Nanobody designs against a RapZ C-terminal domain

A tryptophan on a short helical stretch marked the binding site on the target, a RapZ C-terminal domain-containing protein from a Chloroflexota bacterium. The binder was a 118-residue nanobody. Every structure, and every gain, loss or tie described here, was computed and not measured.

Target sequence: MLLVVADIDRTAPRCAVSSFGYKHGPNSDADWVVDVRFLDNPFWVPELRPLTGLEEPVREFVMRQAAAGDFIQRLASLLGWTLQRGRDRGHNGLRVAVGCTGGRHRSVVMAEALAQQLRQQGIEVDLRHRDVERPDPR

Starting nanobody: QVQLQESGGGLVQAGGSLRLSCAASGYVSSIDAIGWYRQAPGKEREFVAAIYRSGNTYYADSVKGRFTISRDNAKNTVYLQMNSLKPEDTAVYYCAAGYEGGTEWPYWGQGTQVTVSS

Structure prediction before any mutation:
């Protein structure tokens, strides 16, 4: 007979992480909205413009900026702490949206990095990129 | 509105150096990035370097290690120091400026010719 031991508090904390572009409308479904437009925009580098934040050259461009890693570390720490406090009150989830202008580069990279850090804390993360495939008519 | 004016182009022998200037005027306080492009005869305009409001710089692979972009905020001027010039660096050099959330490089200078002789 198999005994399932992880029954009491086995509901791992959950975080829905999304990326979006402000130019395509606000994200009204999130509990937390964070703006990462403080990061240099890959858009001005022509070889990066047609790529997305799912691709290595864009990820490298964004993450080489010291502020990117610093921001993710601080945000993931605060979210982890917040989720822990919510478990005390029976709340087991949080919705976080990461925004940049177009939703194709900076917010995608940062949402991916945030998801990775939260998962390393044992948080279950549902990750979605709202605008990554939207045309850029600029 | 932003106006951009390049200067400092000229004729130089291979291995030599040149410094280009891009003077910005008008509504300069909201410029997010200033970039340099170049266009050789019969070729498409290609990216050379950019400097962001943050001070971070980015270079095309073909010029990395030889060119340096910098900024003098007091003069609203961006410089492109070009060292170890090669004949293939011969082009008209343009500066461009953009705003966060704007179209791709909406403001351009008229260009300055750089000719590198062998």
């Amino acid at each position: 007979m198999l005994l399932v031991v992880a029954d009491i508090d086995r509901t791992a904390p959950r975080c829905a992480v999304s990326s979006f572009g402000y130019k395509h409308g606000p994200n009204s479904d999130a509990d937390w909205v964070v703006d990462v437009r403080f990061l240099d925009n890959p858009f001005w580098v022509p070889e990066l413009r047609p790529l997305t934040g799912l691709e290595e050259p864009v990820r490298e461009f964004v993450m080489r900026q010291a502020a990117a890693g610093d921001f993710i570390q601080r945000l993931a720490s605060l979210l982890g702490w917040t989720l822990q406090r919510g478990r005390d009150r029976g709340h087991n989830g949080l919705r976080v949206a990461v925004g940049c202008t177009g939703g194709r580069h900076r917010s995608v990279v940062m949402a991916e990095a945030l998801a990775q850090q939260l998962r390393q804390q044992g948080i279950e993360v549902d990750l979605r990129h709202r605008d990554v495939e939207r045309p850029d008519p600029r | 509105q932003v106006q951009l004016q390049e200067s400092g182009g000229g004729l130089v022998q291979a291995g030599g150096s040149l410094r280009l200037s891009c003077a910005a005027s008008g509504y300069v306080s909201s410029i997010d990035a200033i970039g340099w492009y170049r266009q050789a005869p019969g070729k498409e305009r290609e990216f050379v370097a950019a400097i962001y409001r943050s001070g971070n710089t980015y270079y095309a692979d073909s010029v990395k290690g030889r060119f340096t972009i910098s900024r003098d905020n007091a003069k609203n001027t961006v410089y492109l120091q070009m060292n170890s010039l090669k004949p293939e660096d011969t082009a008209v050099y343009y500066c461009a400026a953009g705003y966060e959330g704007g179209t791709e490089w909406p403001y351009w200078g008229q260009g300055t010719q750089v000719t590198v002789s062998s």

Numbering ran sequentially along each chain, not by an antibody scheme. Initially, the binder's CDR1, CDR2 and CDR3 loops all met that tryptophan, target Trp44, while CDR2 also hydrogen-bonded to target Asp40. Each mutant carried replacements in the binder and was compared with the reference, the best design up to that point.

Mutant 1 changed serine 54 to glutamate, tyrosine 99 to glutamate, glutamate 100 to tyrosine and threonine 103 to serine. Binder Ser54 had hydrogen-bonded to target Asp40, and binder Glu100 had bonded to target Thr101 and Arg106; the other two only grazed the target. Carrying these replacements, the binder was predicted to interact far more weakly than the reference. No reliable pose emerged. Placing an acid beside Asp40 and removing the salt bridge to Arg106 were both plausible causes.

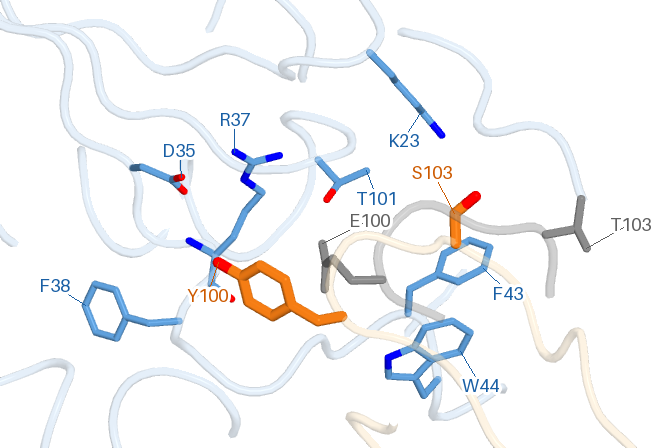
Glutamate 100 to tyrosine and threonine 103 to serine near target Arg37, Trp44 and Thr101, with old side chains gray, new ones orange and target residues blue. Dashes in these pictures mark polar contacts in a single prediction; the discussion ignores those that don't recur across predictions.

Mutant 2 changed aspartate 32 to glutamine, asparagine 56 to leucine, glycine 101 to asparagine and threonine 103 to serine. Binder Asp32 and Asn56 had hydrogen-bonded to target Trp44 and Asp40 respectively, while the CDR3 pair made glancing contact. Given these replacements, the model expected greatly diminished binding. The glutamine and leucine rested against target Asn41 and Gln65, and the serine's backbone bonded to target Arg49, which binder Glu104 released. The lost polar contacts probably outweighed the new ones.

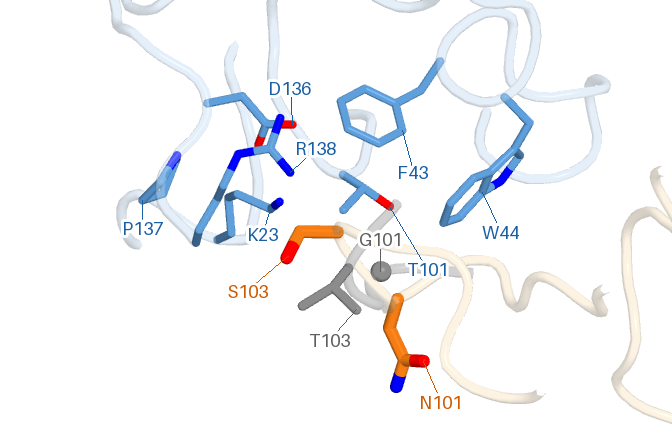
Threonine 103 to serine and glycine 101 to asparagine, with target Phe43, Trp44, Thr101 and Arg138.

Mutant 3 changed tyrosine 99 to aspartate, at a CDR3 position that had only brushed target Trp44. The modelled interaction was essentially undisturbed, and the reference was kept. The aspartate was equally peripheral. Binder Glu104 lost its contacts with target Phe43 and Arg49, suggesting that neither these nor the tyrosine ring contributed much.

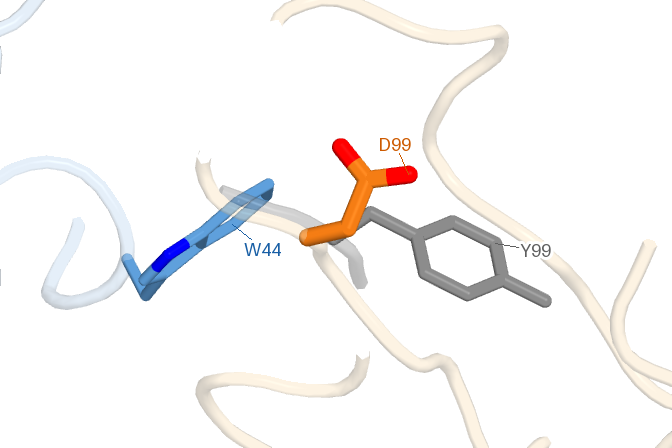
Tyrosine 99 to aspartate beside target Trp44.

Mutant 4 changed serine 54 to leucine, glycine 98 to isoleucine, glycine 101 to glutamate and glycine 102 to isoleucine. The serine had bonded to target Asp40, and the three CDR3 glycines had hardly reached the target. Relative to the reference, this binder was impaired in predicted binding. Binder Ile98 leaned on target Trp44 and binder Glu101 paired with target Arg37, but the leucine found no partner. Binder Asp32, Ala33 and Tyr52 all lost Trp44, perhaps crowded out by the branched side chains.

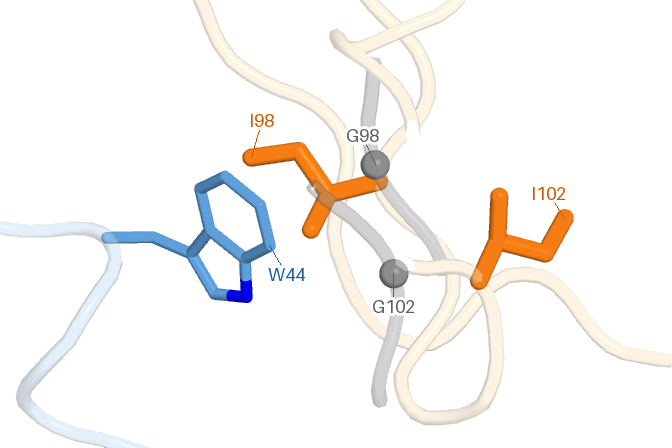
Glycine 98 to isoleucine and glycine 102 to isoleucine around target Trp44.

Mutant 5 changed serine 54 to phenylalanine, tyrosine 58 to arginine, glycine 101 to leucine and glycine 102 to alanine. Binder Ser54 and Tyr58 had both bonded to target Asp40, the tyrosine also lying against target Phe61; the glycines were marginal. The takeaway was that computed binding deteriorated. The pose shifted, putting the phenylalanine on target Arg37 and Phe38 and the leucine on target Phe43 and Trp44, with the arginine and alanine unengaged. Losing two bonds to Asp40 may have loosened the original arrangement.

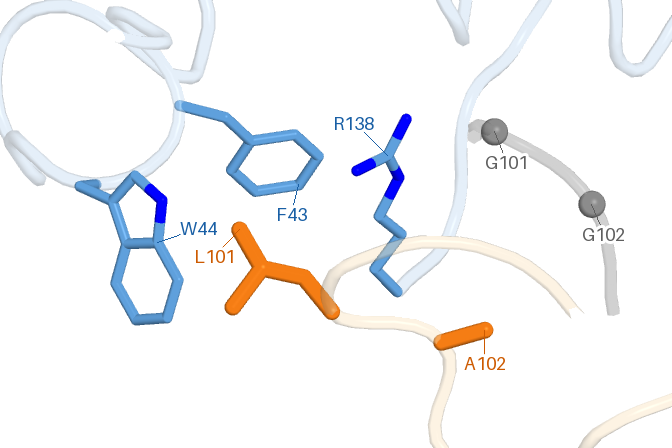
Glycine 101 to leucine and glycine 102 to alanine near target Phe43, Trp44 and Arg138, with the old binder laid onto the new pose.

Mutant 6 changed asparagine 56 to lysine in CDR2, where the asparagine had nestled against target Asp40 and hydrogen-bonded to it. The predicted interaction was much weaker than that of the reference. The lysine merely skimmed target Asp40 and Arg64. Opposite charge was evidently not enough: a short amide probably fitted the carboxylate where a long cation, close to an arginine, could not.

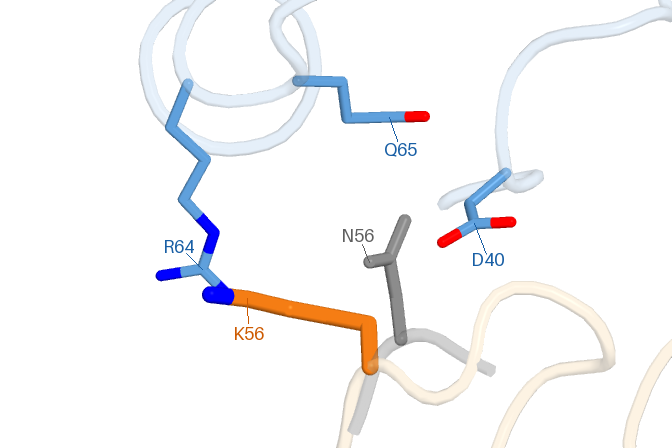
Asparagine 56 to lysine, with target Asp40, Arg64 and Gln65.

Mutant 7 changed glycine 102 to alanine, at a residue that had lightly touched target Phe43 and Arg138. The model expected improved binding, and this became the reference. The new methyl group sat against target Trp44, probably adding nonpolar contact without crowding, and it may have stiffened CDR3. Binder Tyr58 now reached target Glu47 and the backbone of binder Thr103 bonded to target Arg49. Binder Asn56 and Glu104 lost some packing, and binder Asp61 approached the like charge of Glu47.

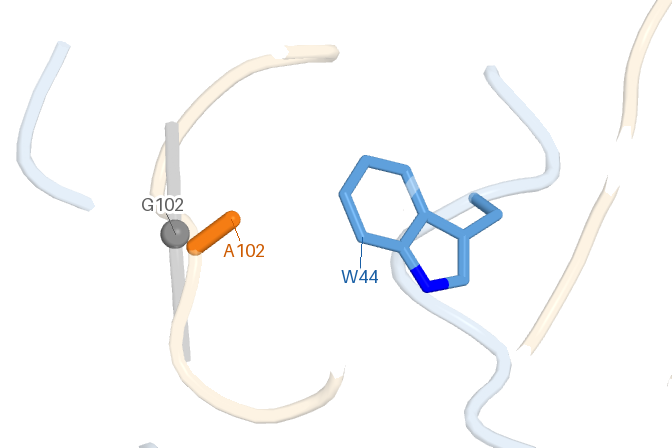
Glycine 102 to alanine beside target Trp44.

Mutant 8 changed tyrosine 58 to tryptophan. The tyrosine by now covered target Val45, Glu47, Leu48 and Phe61 and hydrogen-bonded to Glu47. The computed interaction was about the same, so the reference stood. The indole kept that bond and the nonpolar contacts and reached target Arg64, suggesting that either aromatic donor could serve.

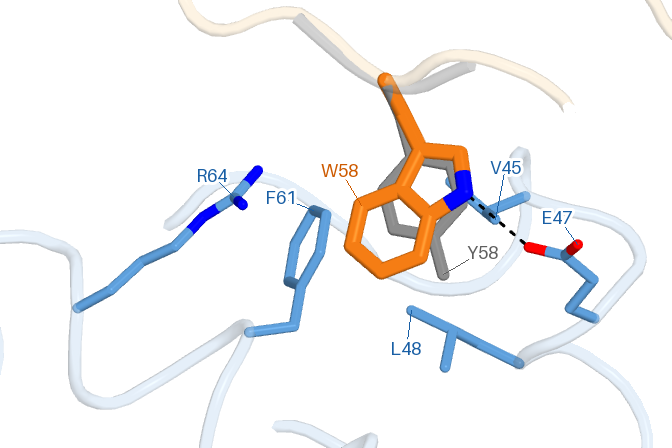
Tyrosine 58 to tryptophan among target Val45, Glu47, Leu48, Phe61 and Arg64.

Mutant 9 changed asparagine 56 to alanine, tyrosine 59 to isoleucine, tyrosine 99 to serine and tryptophan 105 to leucine. The asparagine had bonded to target Asp40 and the tryptophan had rested on target Trp44; both tyrosines were peripheral. This binder was severely impaired in predicted binding. The leucine still met Trp44, but the Asp40 bond vanished, as did those from binder Tyr58 and Thr103. Losing the amide was a likely contributor, as in mutant 6.

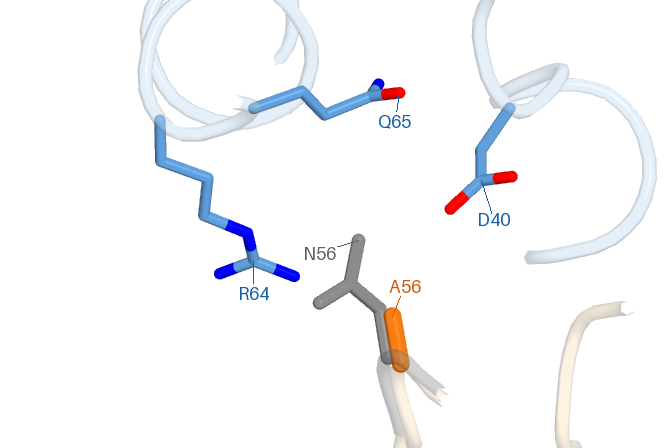
Asparagine 56 to alanine, with target Asp40, Arg64 and Gln65.

Mutant 10 changed tyrosine 52 to asparagine, asparagine 56 to arginine, threonine 57 to aspartate and glutamate 100 to glutamine. The tyrosine had contacted target Asp40, Asn41, Trp44 and Phe61, and the others had bonded to target Asp40, Arg64, and Thr101 and Arg106, respectively. Modelled binding deteriorated sharply. The model settled on no trustworthy pose, and with four contact residues altered, none could be blamed individually.

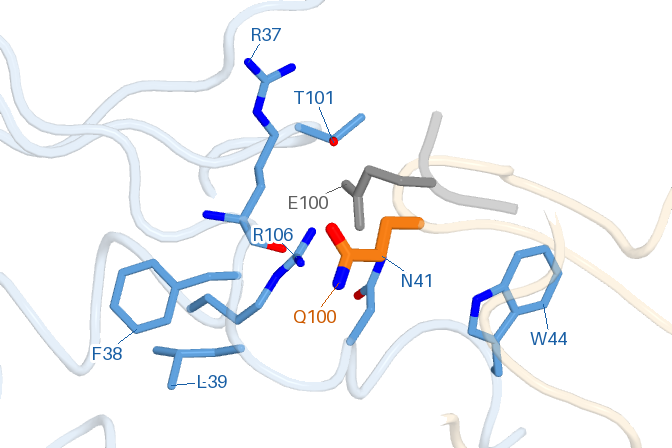
Glutamate 100 to glutamine near target Arg37, Thr101 and Arg106, with the mutant laid onto the earlier design's pose.

Mutant 11 changed serine 54 to threonine, tyrosine 59 to glycine, glycine 98 to alanine and threonine 103 to serine. The serine had bonded to target Asp40 and the threonine's backbone to target Arg49; the other two scarcely touched the target. The predicted interaction was stronger, making this the reference. Binder Thr54 kept the Asp40 bond and added packing, and binder Ala98 met target Trp44, although binder Ala33 and Tyr52 left it. The new glycine and serine made little contact. The methyl groups at 54 and 98 may have helped, but neither was tested alone.

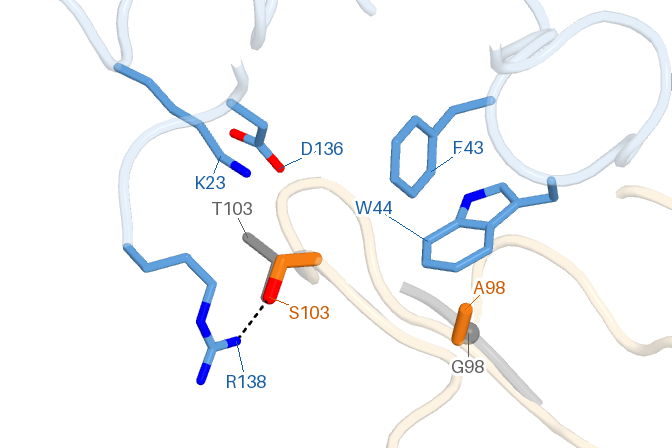
Threonine 103 to serine and glycine 98 to alanine, with target Lys23, Phe43, Trp44 and Arg138.

Mutant 12 changed tyrosine 52 to glutamine, asparagine 56 to phenylalanine, glycine 101 to tyrosine and serine 103 to lysine. The tyrosine had lain against target Asp40, Asn41 and Phe61, the asparagine had bonded to Asp40, and the glycine's backbone had bonded to target Lys23; the serine was marginal. The model expected drastically diminished binding. It gave no dependable pose, possibly because CDR2 had lost both a ring and its amide, as in mutant 10.

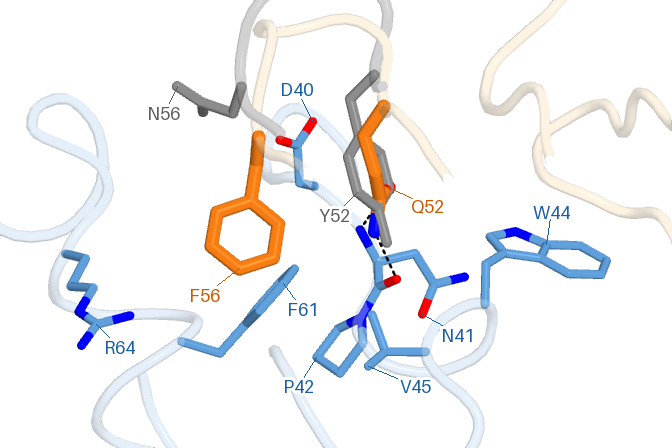
Tyrosine 52 to glutamine and asparagine 56 to phenylalanine, with target Asp40, Asn41, Phe61 and Arg64.

Mutant 13 changed glutamate 104 to aspartate, where the glutamate had only grazed target Trp44 and Arg49. The computed interaction was little changed, and the reference remained. The aspartate formed a salt bridge with Arg49, but this pairing again seemed to matter little, perhaps because water competed for it.

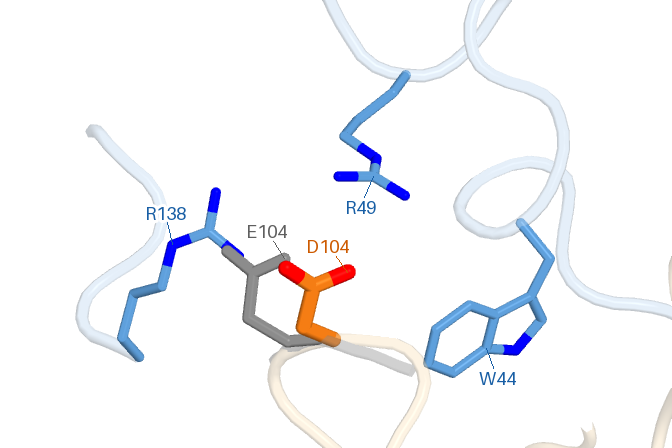
Glutamate 104 to aspartate, with target Trp44, Arg49 and Arg138.

Mutant 14 changed tyrosine 58 to asparagine. The ring had covered target Val45, Glu47 and Phe61, with a hydrogen bond to Glu47. This binder was heavily impaired in predicted binding. The asparagine hardly reached the patch, and binder Tyr52 lost target Asn41, though binder Ala33 regained target Trp44. Since tryptophan had been tolerated, the position probably needed a large ring.

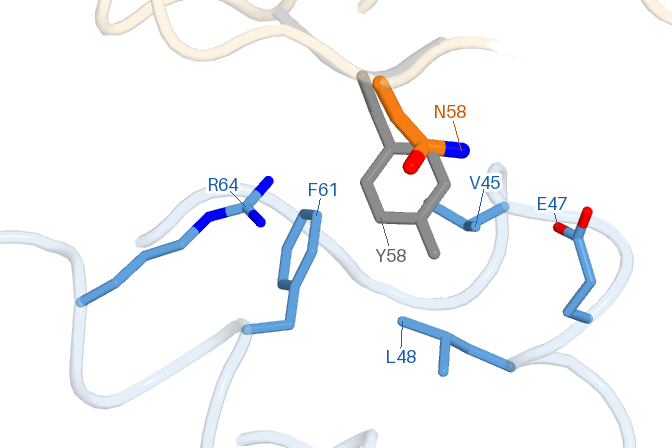
Tyrosine 58 to asparagine, with target Val45, Glu47, Leu48 and Phe61.

Mutant 15 changed tyrosine 52 to phenylalanine. The tyrosine had pressed against target Asp40, Asn41 and Phe61 and bonded to the Asn41 backbone. Predicted binding improved, and this became the reference. The phenylalanine gave up Asn41 but kept the other two contacts, and binder Ala33 returned to target Trp44. The hydroxyl may have cost more to bury than its bond repaid.

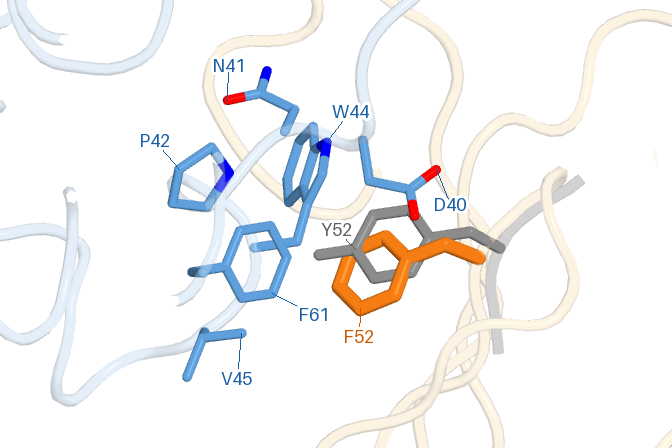
Tyrosine 52 to phenylalanine, with target Asp40, Asn41, Trp44 and Phe61.

Mutant 15 was the best design overall, with a confidently modelled interface and far better predicted binding than the start. It carried Phe52, Thr54, Gly59, Ala98, Ala102 and Ser103.

Final nanobody: QVQLQESGGGLVQAGGSLRLSCAASGYVSSIDAIGWYRQAPGKEREFVAAIFRTGNTYGADSVKGRFTISRDNAKNTVYLQMNSLKPEDTAVYYCAAAYEGASEWPYWGQGTQVTVSS

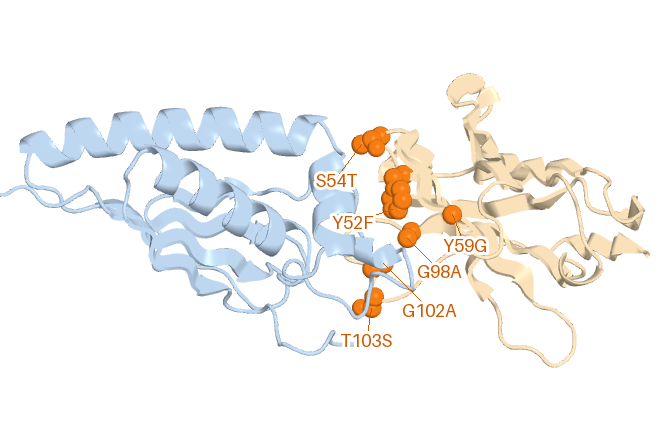
The final complex, with the target pale blue, the binder pale orange and side chains that differ from the start as orange spheres.

The predictions favored surrounding target Trp44 with binder alanines at 33, 98 and 102, alongside binder Trp105. Target Asp40 was best served by short, neutral donors, binder Thr54 and Asn56; every mutant that replaced the asparagine fared far worse. The nonpolar patch around target Phe61 called for binder rings: phenylalanine at 52, and tyrosine or tryptophan at 58, which also bonded to target Glu47. Binder Glu100, paired with target Arg106, appeared worth keeping, although it was never changed alone, whereas binder positions 99 and 104 accepted aspartate. The predictions argued against lysine at 56 and small polar residues at 58 and, less certainly, against polar amides at 52, large side chains at 54 and bulk in the CDR3 positions beside Trp44.